A glutamate on an exposed strand is the landmark of this site: its backbone is free to pair with another strand, while its side chain puts a negative charge beside whatever docks there. It belongs to a DUF2004 domain-containing protein from Clostridium, and the binder is a nanobody of 125 residues. All structures and binding effects described here are computed, and none has been measured.

The target sequence: MNKSGIIKFLNENELSDIQEIEYKEGLVLRFFYDFDDVELDGAKAYSNEESDYEEESAEWYSEFFLPYLNDTAIDNVTDIVDELNEEFGVETQFISYDIDSSNYSYNEFVAVFFEGDKKIDIDDVMDELGL

The starting nanobody: DVQLVESGGGLVQPGGSLRLSCAASGRISDDWDTGWFRQAPGKEREFVVAILSSGVTIDAVSLEGRFTISRDNAKNTVYLQINSLRPEDTAVYYCASKDDSGNPRSLLSGRGAYWGQGTLVTVSS

Folding the sequences together gives this model.
Amino acid sequence: MNKSGIIKFLNENELSDIQEIEYKEGLVLRFFYDFDDVELDGAKAYSNEESDYEEESAEWYSEFFLPYLNDTAIDNVTDIVDELNEEFGVETQFISYDIDSSNYSYNEFVAVFFEGDKKIDIDDVMDELGL
Amino acid sequence: DVQLVESGGGLVQPGGSLRLSCAASGRISDDWDTGWFRQAPGKEREFVVAILSSGVTIDAVSLEGRFTISRDNAKNTVYLQINSLRPEDTAVYYCASKDDSGNPRSLLSGRGAYWGQGTLVTVSS
Repeated sequence: MNKSGIIKFLNENELSDIQEIEYKEGLVLRFFYDFDDVELDGAKAYSNEESDYEEESAEWYSEFFLPYLNDTAIDNVTDIVDELNEEFGVETQFISYDIDSSNYSYNEFVAVFFEGDKKIDIDDVMDELGL
Repeated sequence: DVQLVESGGGLVQPGGSLRLSCAASGRISDDWDTGWFRQAPGKEREFVVAILSSGVTIDAVSLEGRFTISRDNAKNTVYLQINSLRPEDTAVYYCASKDDSGNPRSLLSGRGAYWGQGTLVTVSS
């Protein structure tokens, strides 16, 4: 498995602050999706249009704004990972963390990359690592 | 409250090695995640490496494995071994620690952790 190539690919697709987490098998990476102003403005516009709550109320954040950003990040990371899997001949599973209303400029991910003859489940990885 | 004291910084030549220490009052050993961060002049503080209470290590991939964390529970101390030092490693190095009841992501992101005051490492040609 081409670890340096995978890391380079993630960096080239603007995933940031890549960390390797020690694990018994596969390649376990943590990385961050940083939202740009267009994405943040879009989440605000969506939330104001779809919500009866006041902008920046607790419900506005929890029911509209933060889920929208989380979905945006998941969609983009999914696209990046699908291309990566094809190019490097690996399989990938990942999880995303909830976004904090006090700091929503990024979304955090943990992913495991492995060759297709292995049976690795990200939920088992997270449980074994205590993450 | 936890108090962290970094030591071991100094002036070193490129290609050299240095070991930093982070001594804690109390409970850095069994229940605490501990990490190292650094801040170069004019730059944002960046993550270097962490050791979780479980013993799992997490490394910034950009640092190419030159930084190794270890823990000595008997001394209540966490160490950072820096090898193959380069001028770009010049920075103030901070240790940070948080109990297991805290969010490990906060430590690794640098948020909500107890911080030491830092120790300066200067790598000069």

Residues are numbered sequentially along each chain, without an antibody numbering scheme. The landmark is the target's E20, and the binder's CDR2 runs alongside it. Binder D59 makes backbone hydrogen bonds with E20, and T57 does the same with the target's E22, adding a side-chain hydrogen bond. Between them, binder I58 rests against the target's Q19 and I21, while V56 reaches the target's helical L129. From the framework, F47 meets the target's Q19, and V61 pairs with the backbone of the target's I18 while nestling among I7, I18, Q19 and E20.

Every swap is made on the binder. Each variant is built from, and compared with, the best design so far, which we call the reference.

V56R/S109N probably leaves the binder holding the target much less tightly. The variant has no reliable docked position, so only the old contacts can guide us. Binder V56 lies against the target's L129, whereas S109, in CDR3, has no lasting partner. Replacing a compact, branched side chain with a long, charged one is the likelier problem, though this variant cannot separate the swaps. The starting design remains the reference.

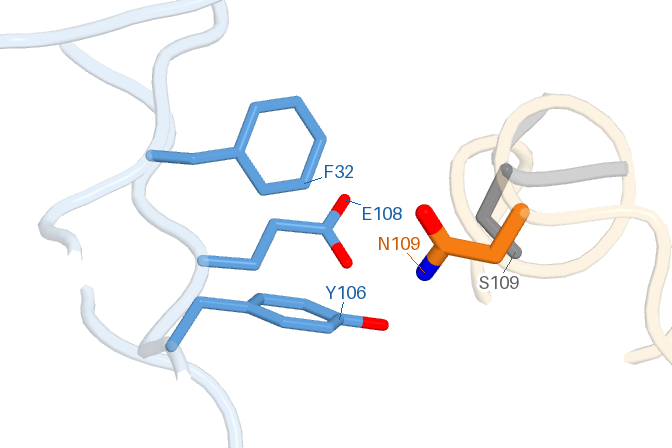
S109N near target F32, Y106 and E108, with the variant laid onto the earlier pose, the old side chain gray, the new one orange and the target's residues blue. Only one of the repeated predictions is pictured each time, with dashes for its possible hydrogen bonds; only those that persist from model to model count as bonds in the text.

L52W/S54F/G55N/D59Q is expected to weaken binding sharply. All these swaps fall in CDR2. In the reference, L52 grazes the target's L129 and L131, S54 grazes L129, G55 sits at the fringe of E22, and D59 pairs with E20. The variant cannot be placed with any certainty. Added bulk may crowd the loop, and losing glycine may restrict its turn, but no single swap can be blamed. None is kept.

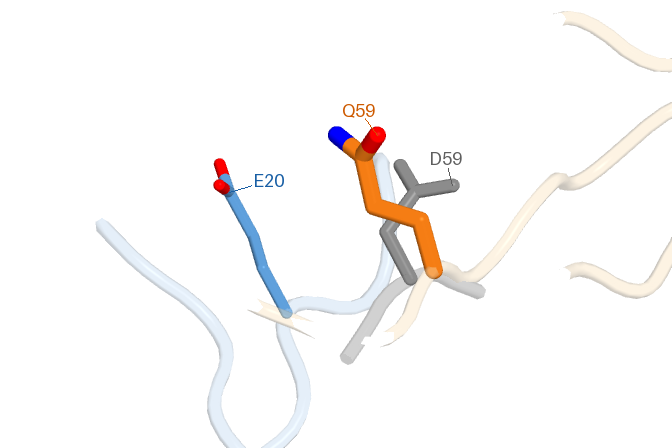
D59Q beside target E20.

The modelled interaction of the L52W/L108T variant loses a great deal of strength against the reference, and again no trustworthy complex emerges. Binder L108, in CDR3, has no regular contact to lose, while L52 sits close to the target's L129 and L131. L52W has now appeared in two failed variants, which suggests that a light contact need not mean room for a tryptophan. That remains a suspicion, and the reference stands.

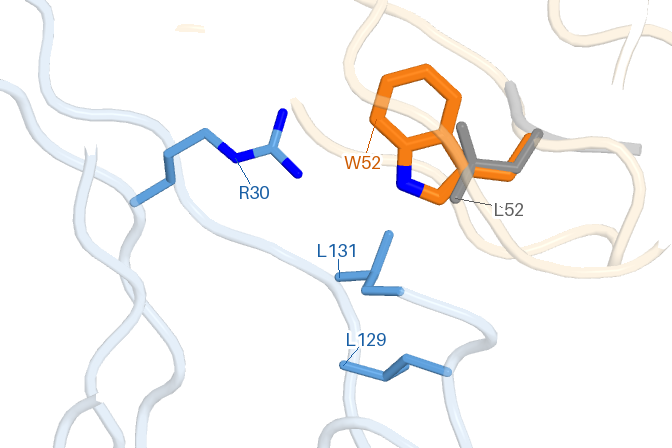
L52W near target R30, L129 and L131, with the variant laid onto the earlier pose.

With D59W on the binder, predicted binding goes up. The aspartate contributes only its backbone pairing with the target's E20. Tryptophan keeps that pairing and lays its ring against the target's E20, I21 and E22. The gain plausibly has two sources: a negative charge disappears from beside the glutamates, and a broad ring covers their nonpolar stems. Even an acidic surface offers carbon to pack against. This variant becomes the reference.

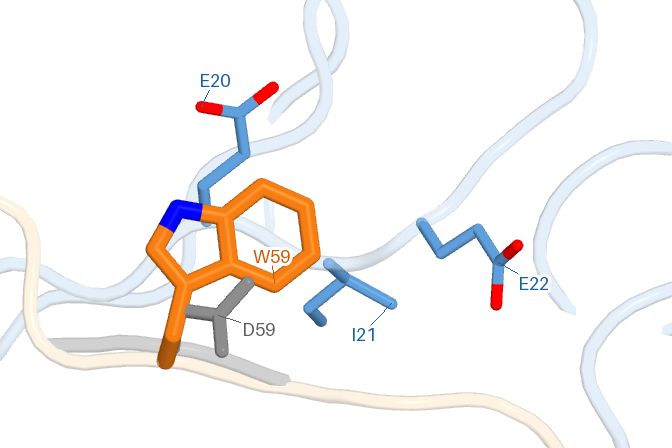
D59W against target E20, I21 and E22.

D33F/V56R/W59D/K98I probably makes the binder far weaker, and it yields no dependable pose. W59D gives up the ring just gained, and V56R again replaces the residue touching the target's L129. Binder D33 in CDR1 and K98 in CDR3 have no stable target contacts, though they might support the loops. Since the starting design docks with aspartate at 59, that reversal alone seems insufficient to explain the collapse. We stay with the D59W reference.

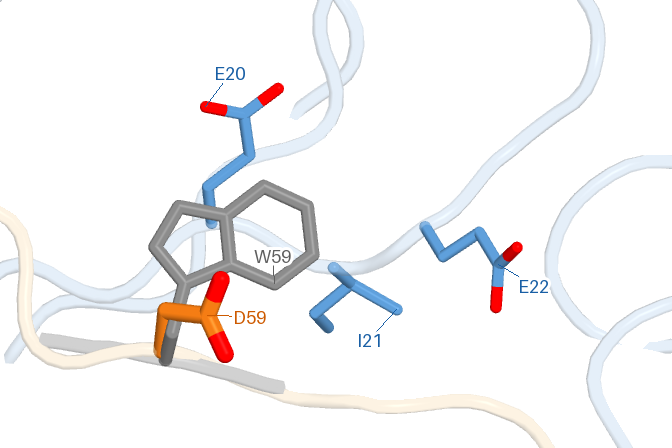
W59D beside target E20, I21 and E22, with the variant laid onto the earlier pose.

T57R/I58K/W59R/P104Y is expected to cost a large part of the binding. Positive charges facing an acidic strand look attractive, yet the variant finds no convincing placement. Consider what they replace: T57 hydrogen bonds to the target's E22, I58 covers Q19 and I21, and W59 spans E20 to E22. Binder P104, in CDR3, only brushes the target's R30. Charge apparently cannot stand in for this close fit, although the swaps are not tested separately. The reference is unchanged.

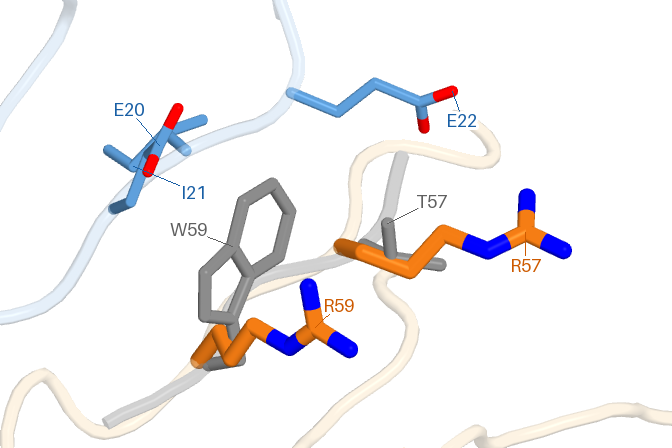
W59R and T57R along target E20, I21 and E22, with the variant laid onto the earlier pose.

The T57Y/W59Y/P104Y/S106F variant makes an interaction that is predicted to lose strength against the reference. Binder Y57 and Y59 retain the backbone pairing with the target's E22 and E20, but the threonine's additional hydrogen bonds and the tryptophan's packing are gone. In CDR3, Y104 gains a hydrogen bond to the target's Y97 and contact with Y97 and L131, while F106 finds no partner. The losses along the strand seem to outweigh that gain, and the variant is dropped.

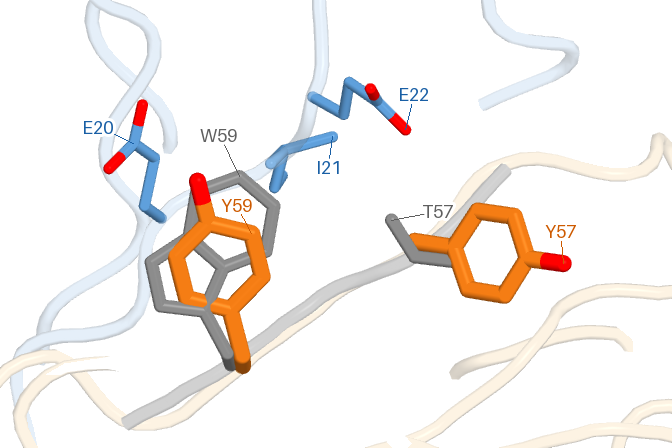
W59Y and T57Y along target E20, I21 and E22.

N103G/P104L on the binder leaves computed binding about flat. Both positions lie in CDR3. N103 only skims the target's Y106 and E108, and glycine loses even that. Leucine at 104 lightly meets the target's Q19 and R30, much as proline meets R30. Marginal contacts are traded for marginal contacts, and we keep the reference.

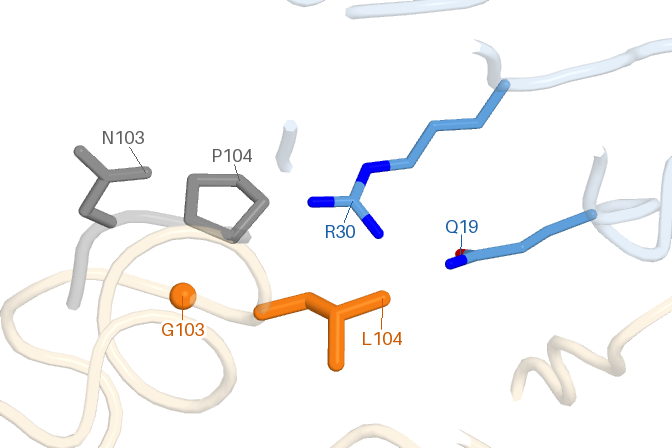
P104L and N103G with target Q19 and R30, the old binder laid onto the new pose.

R105V probably leaves the binder holding on about as tightly as before. This is instructive, because R105, in CDR3, looks busy: it forms salt bridges with the target's D17 and D34 and leans on F32 and Y106. Valine loses all of that and just reaches the target's Y97, while binder L108 settles against the target's R30. Exposed salt bridges often yield little once the cost of shedding water is paid, and the L108 contact may also compensate. The swap is not carried forward.

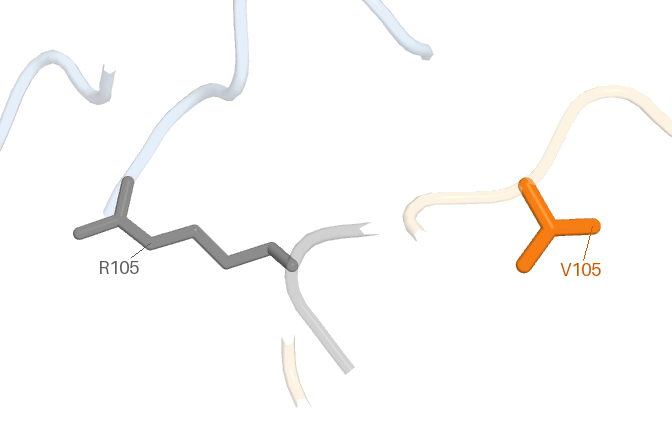
R105V with the old binder laid onto the new pose and no target residue close enough to be drawn.

R105W/R111Q is expected to improve binding. The pose shifts, and binder position 105 exchanges its salt bridges for a different part of the target. The tryptophan lies against I21, R30, Y97, V110 and L131, and hydrogen bonds to Y97. Binder P104 also comes to rest on the target's L131. A large ring suits this mostly nonpolar patch, which valine hardly reaches. Position 111, also in CDR3, has no persistent contact before or after, so the tryptophan is the likelier contributor, though it is not isolated. Both swaps join D59W in the new reference.

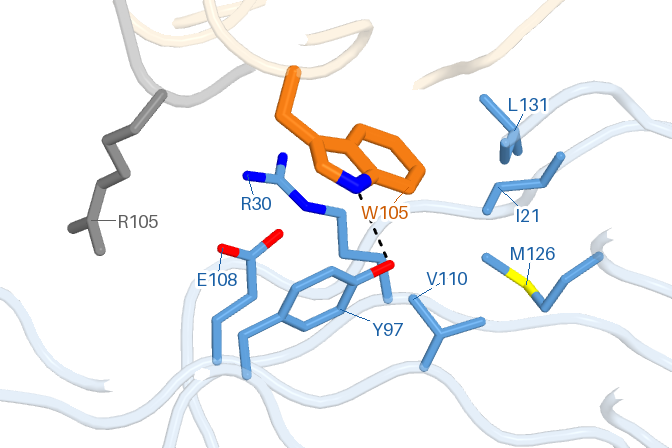
R105W among target I21, R30, Y97, V110 and L131, with the old binder laid onto the new pose.

The modelled interaction of the L108M variant roughly keeps the strength of the reference. Leucine and methionine at this binder position both make only glancing contact with the target's Q19 and R30. Exchanging similar nonpolar side chains at the rim changes little, and leucine stays.

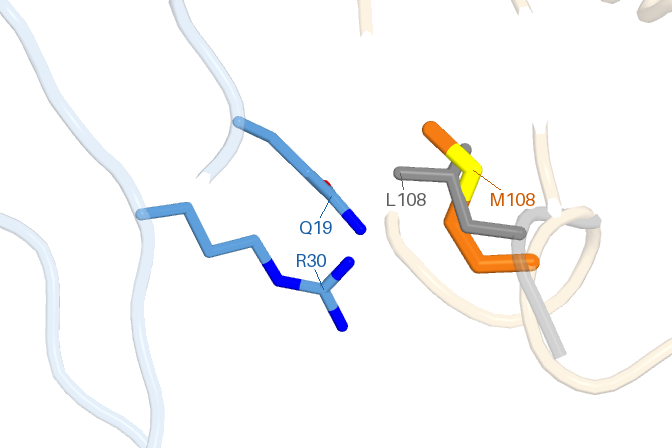
L108M near target Q19 and R30.

With W105E on the binder, predicted binding falls steeply and no credible pose remains. The swap removes the ring from the target's I21, R30, Y97, V110 and L131. Since valine and arginine both allow docking in an earlier background, the missing ring may be only part of the problem. A carboxylate is probably unwelcome on a nonpolar patch with the target's E108 nearby. The reference keeps W105.

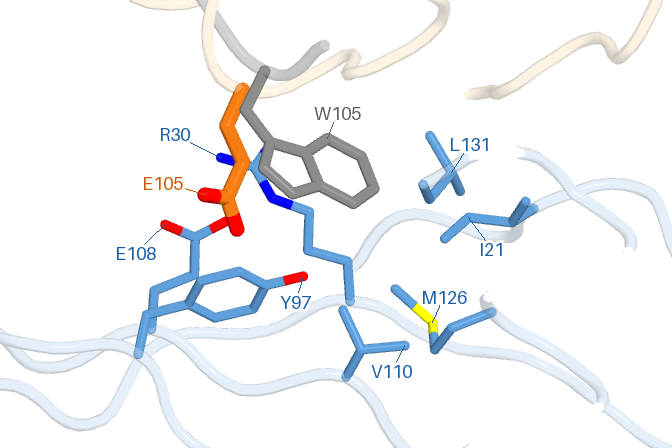
W105E near target I21, R30, Y97, E108, V110 and L131, with the variant laid onto the earlier pose.

V56E probably leaves the binder attached far more weakly, with no well-defined complex. Binder V56 touches the target's L129, and the target's E22 and E128 are close by. Glutamate would spoil a nonpolar contact and bring like charges together. Both variants carrying arginine here also fare badly, so the position may dislike long, charged side chains of either sign. The swap is discarded.

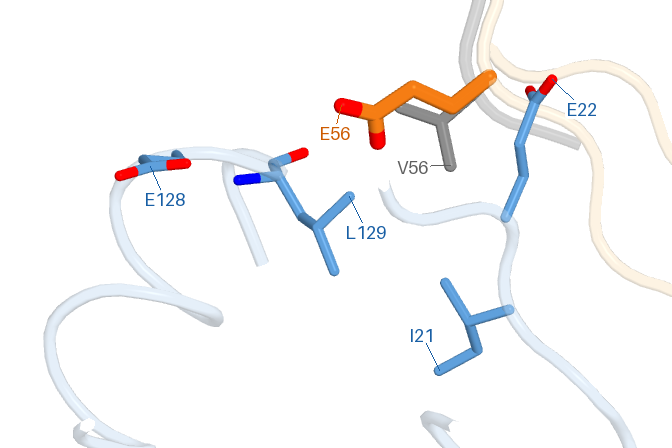
V56E near target I21, E22, E128 and L129, with the variant laid onto the earlier pose.

W32Y/S54R/V56T/S109N is expected to strengthen binding. Binder T56, similar in shape to valine, keeps the contact with the target's L129 and adds one with E22. R54 lies against the target's G130, where serine only grazes L129; its charge may suit the nearby D127 and E128, although no salt bridge appears. N109 gains a hydrogen bond to the target's R30, and position 32, in CDR1, stays out of steady contact. The credit cannot be divided, but the presence of S109N here strengthens the suspicion against V56R in the first variant. The whole set enters the reference.

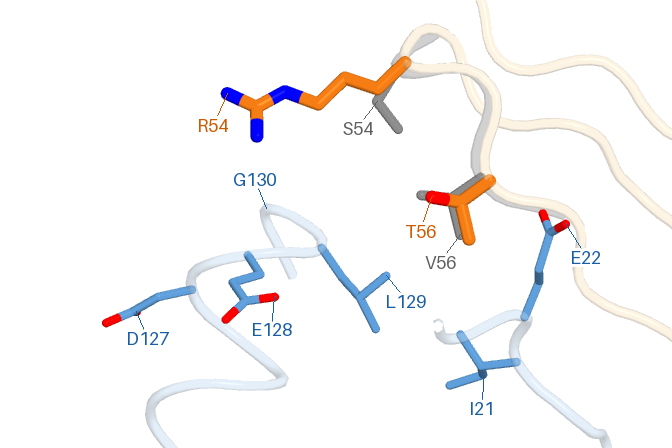
V56T and S54R near target I21, E22 and D127 to G130.

The R54Y/T57K/W59H/L108H variant makes an interaction that is predicted to be much weaker than that of the reference. It still docks, with the backbone pairing intact and Y54 on the target's G130. Binder K57 lies along the target's E22 but lacks threonine's extra hydrogen bonds. H59 touches and hydrogen bonds to the target's E20 but no longer covers E22.

There are gains: binder H108 meets the target's F32, T56 bonds to the backbone of L129, and I58 touches Q19. However, binder P104 leaves the target's L131, and W105 loses both I21 and its hydrogen bond to Y97. Loosening the CDR2 and CDR3 anchors together plausibly outweighs the new contacts, so the reference stands.

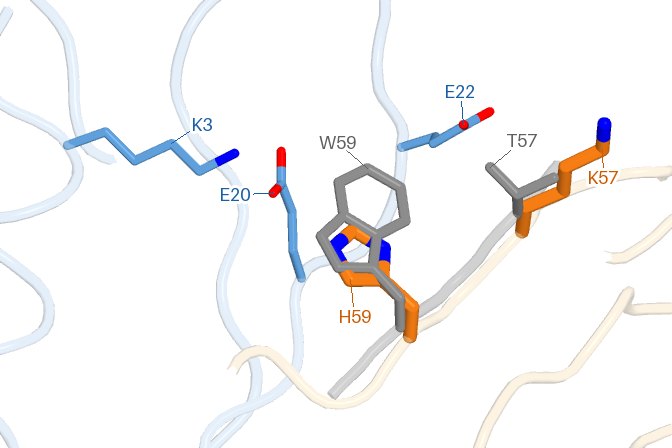
W59H and T57K near target K3, E20 and E22.

The best design is therefore the starting nanobody with W32Y/S54R/V56T/D59W/R105W/S109N/R111Q. Its modelled interface is well defined, and it is predicted to bind far better than the start.

The final sequence: DVQLVESGGGLVQPGGSLRLSCAASGRISDDYDTGWFRQAPGKEREFVVAILSRGTTIWAVSLEGRFTISRDNAKNTVYLQINSLRPEDTAVYYCASKDDSGNPWSLLNGQGAYWGQGTLVTVSS

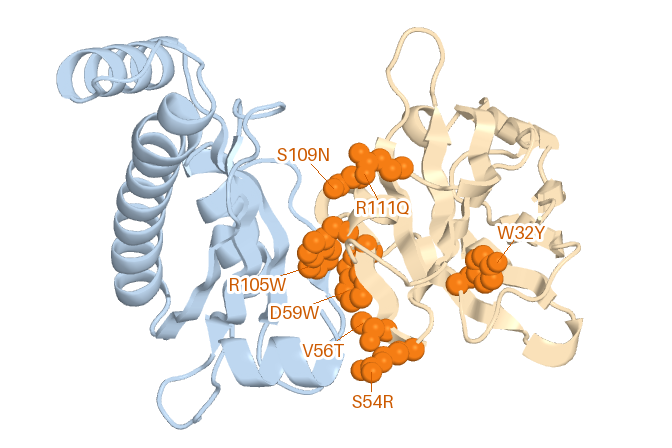
The whole final complex, with the target pale blue, the binder pale orange and the side chains that differ from the start shown as orange spheres.

For this target, the predictions favor a binder that pairs its backbone with the exposed stretch from I18 to E22, through binder positions 57, 59 and 61. Side chains then matter along that pairing: threonine at 57 to hydrogen bond with the target's E22, tryptophan at 59 to cover E20 and E22, and nonpolar I58, V61 and F47 against the target's I21, I18 and Q19. They also favor a second anchor, a tryptophan at binder position 105 on the patch formed by the target's I21, R30, Y97, V110 and L131.

Around these anchors, the preferred design has a compact, uncharged residue at 56 against the target's L129, L52 and P104 against L131, R54 against G130, and N109 bonded to R30. Binder positions 103, 104 and 108 appear to tolerate some change, with no predicted gain. The clearest thing to avoid is an acidic side chain at binder position 56, 59 or 105. On the weaker evidence of combined swaps, the predictions also disfavor tryptophan at 52, arginine at 56, and replacing the close fit of 57 to 59 with positive charges merely because the target is acidic.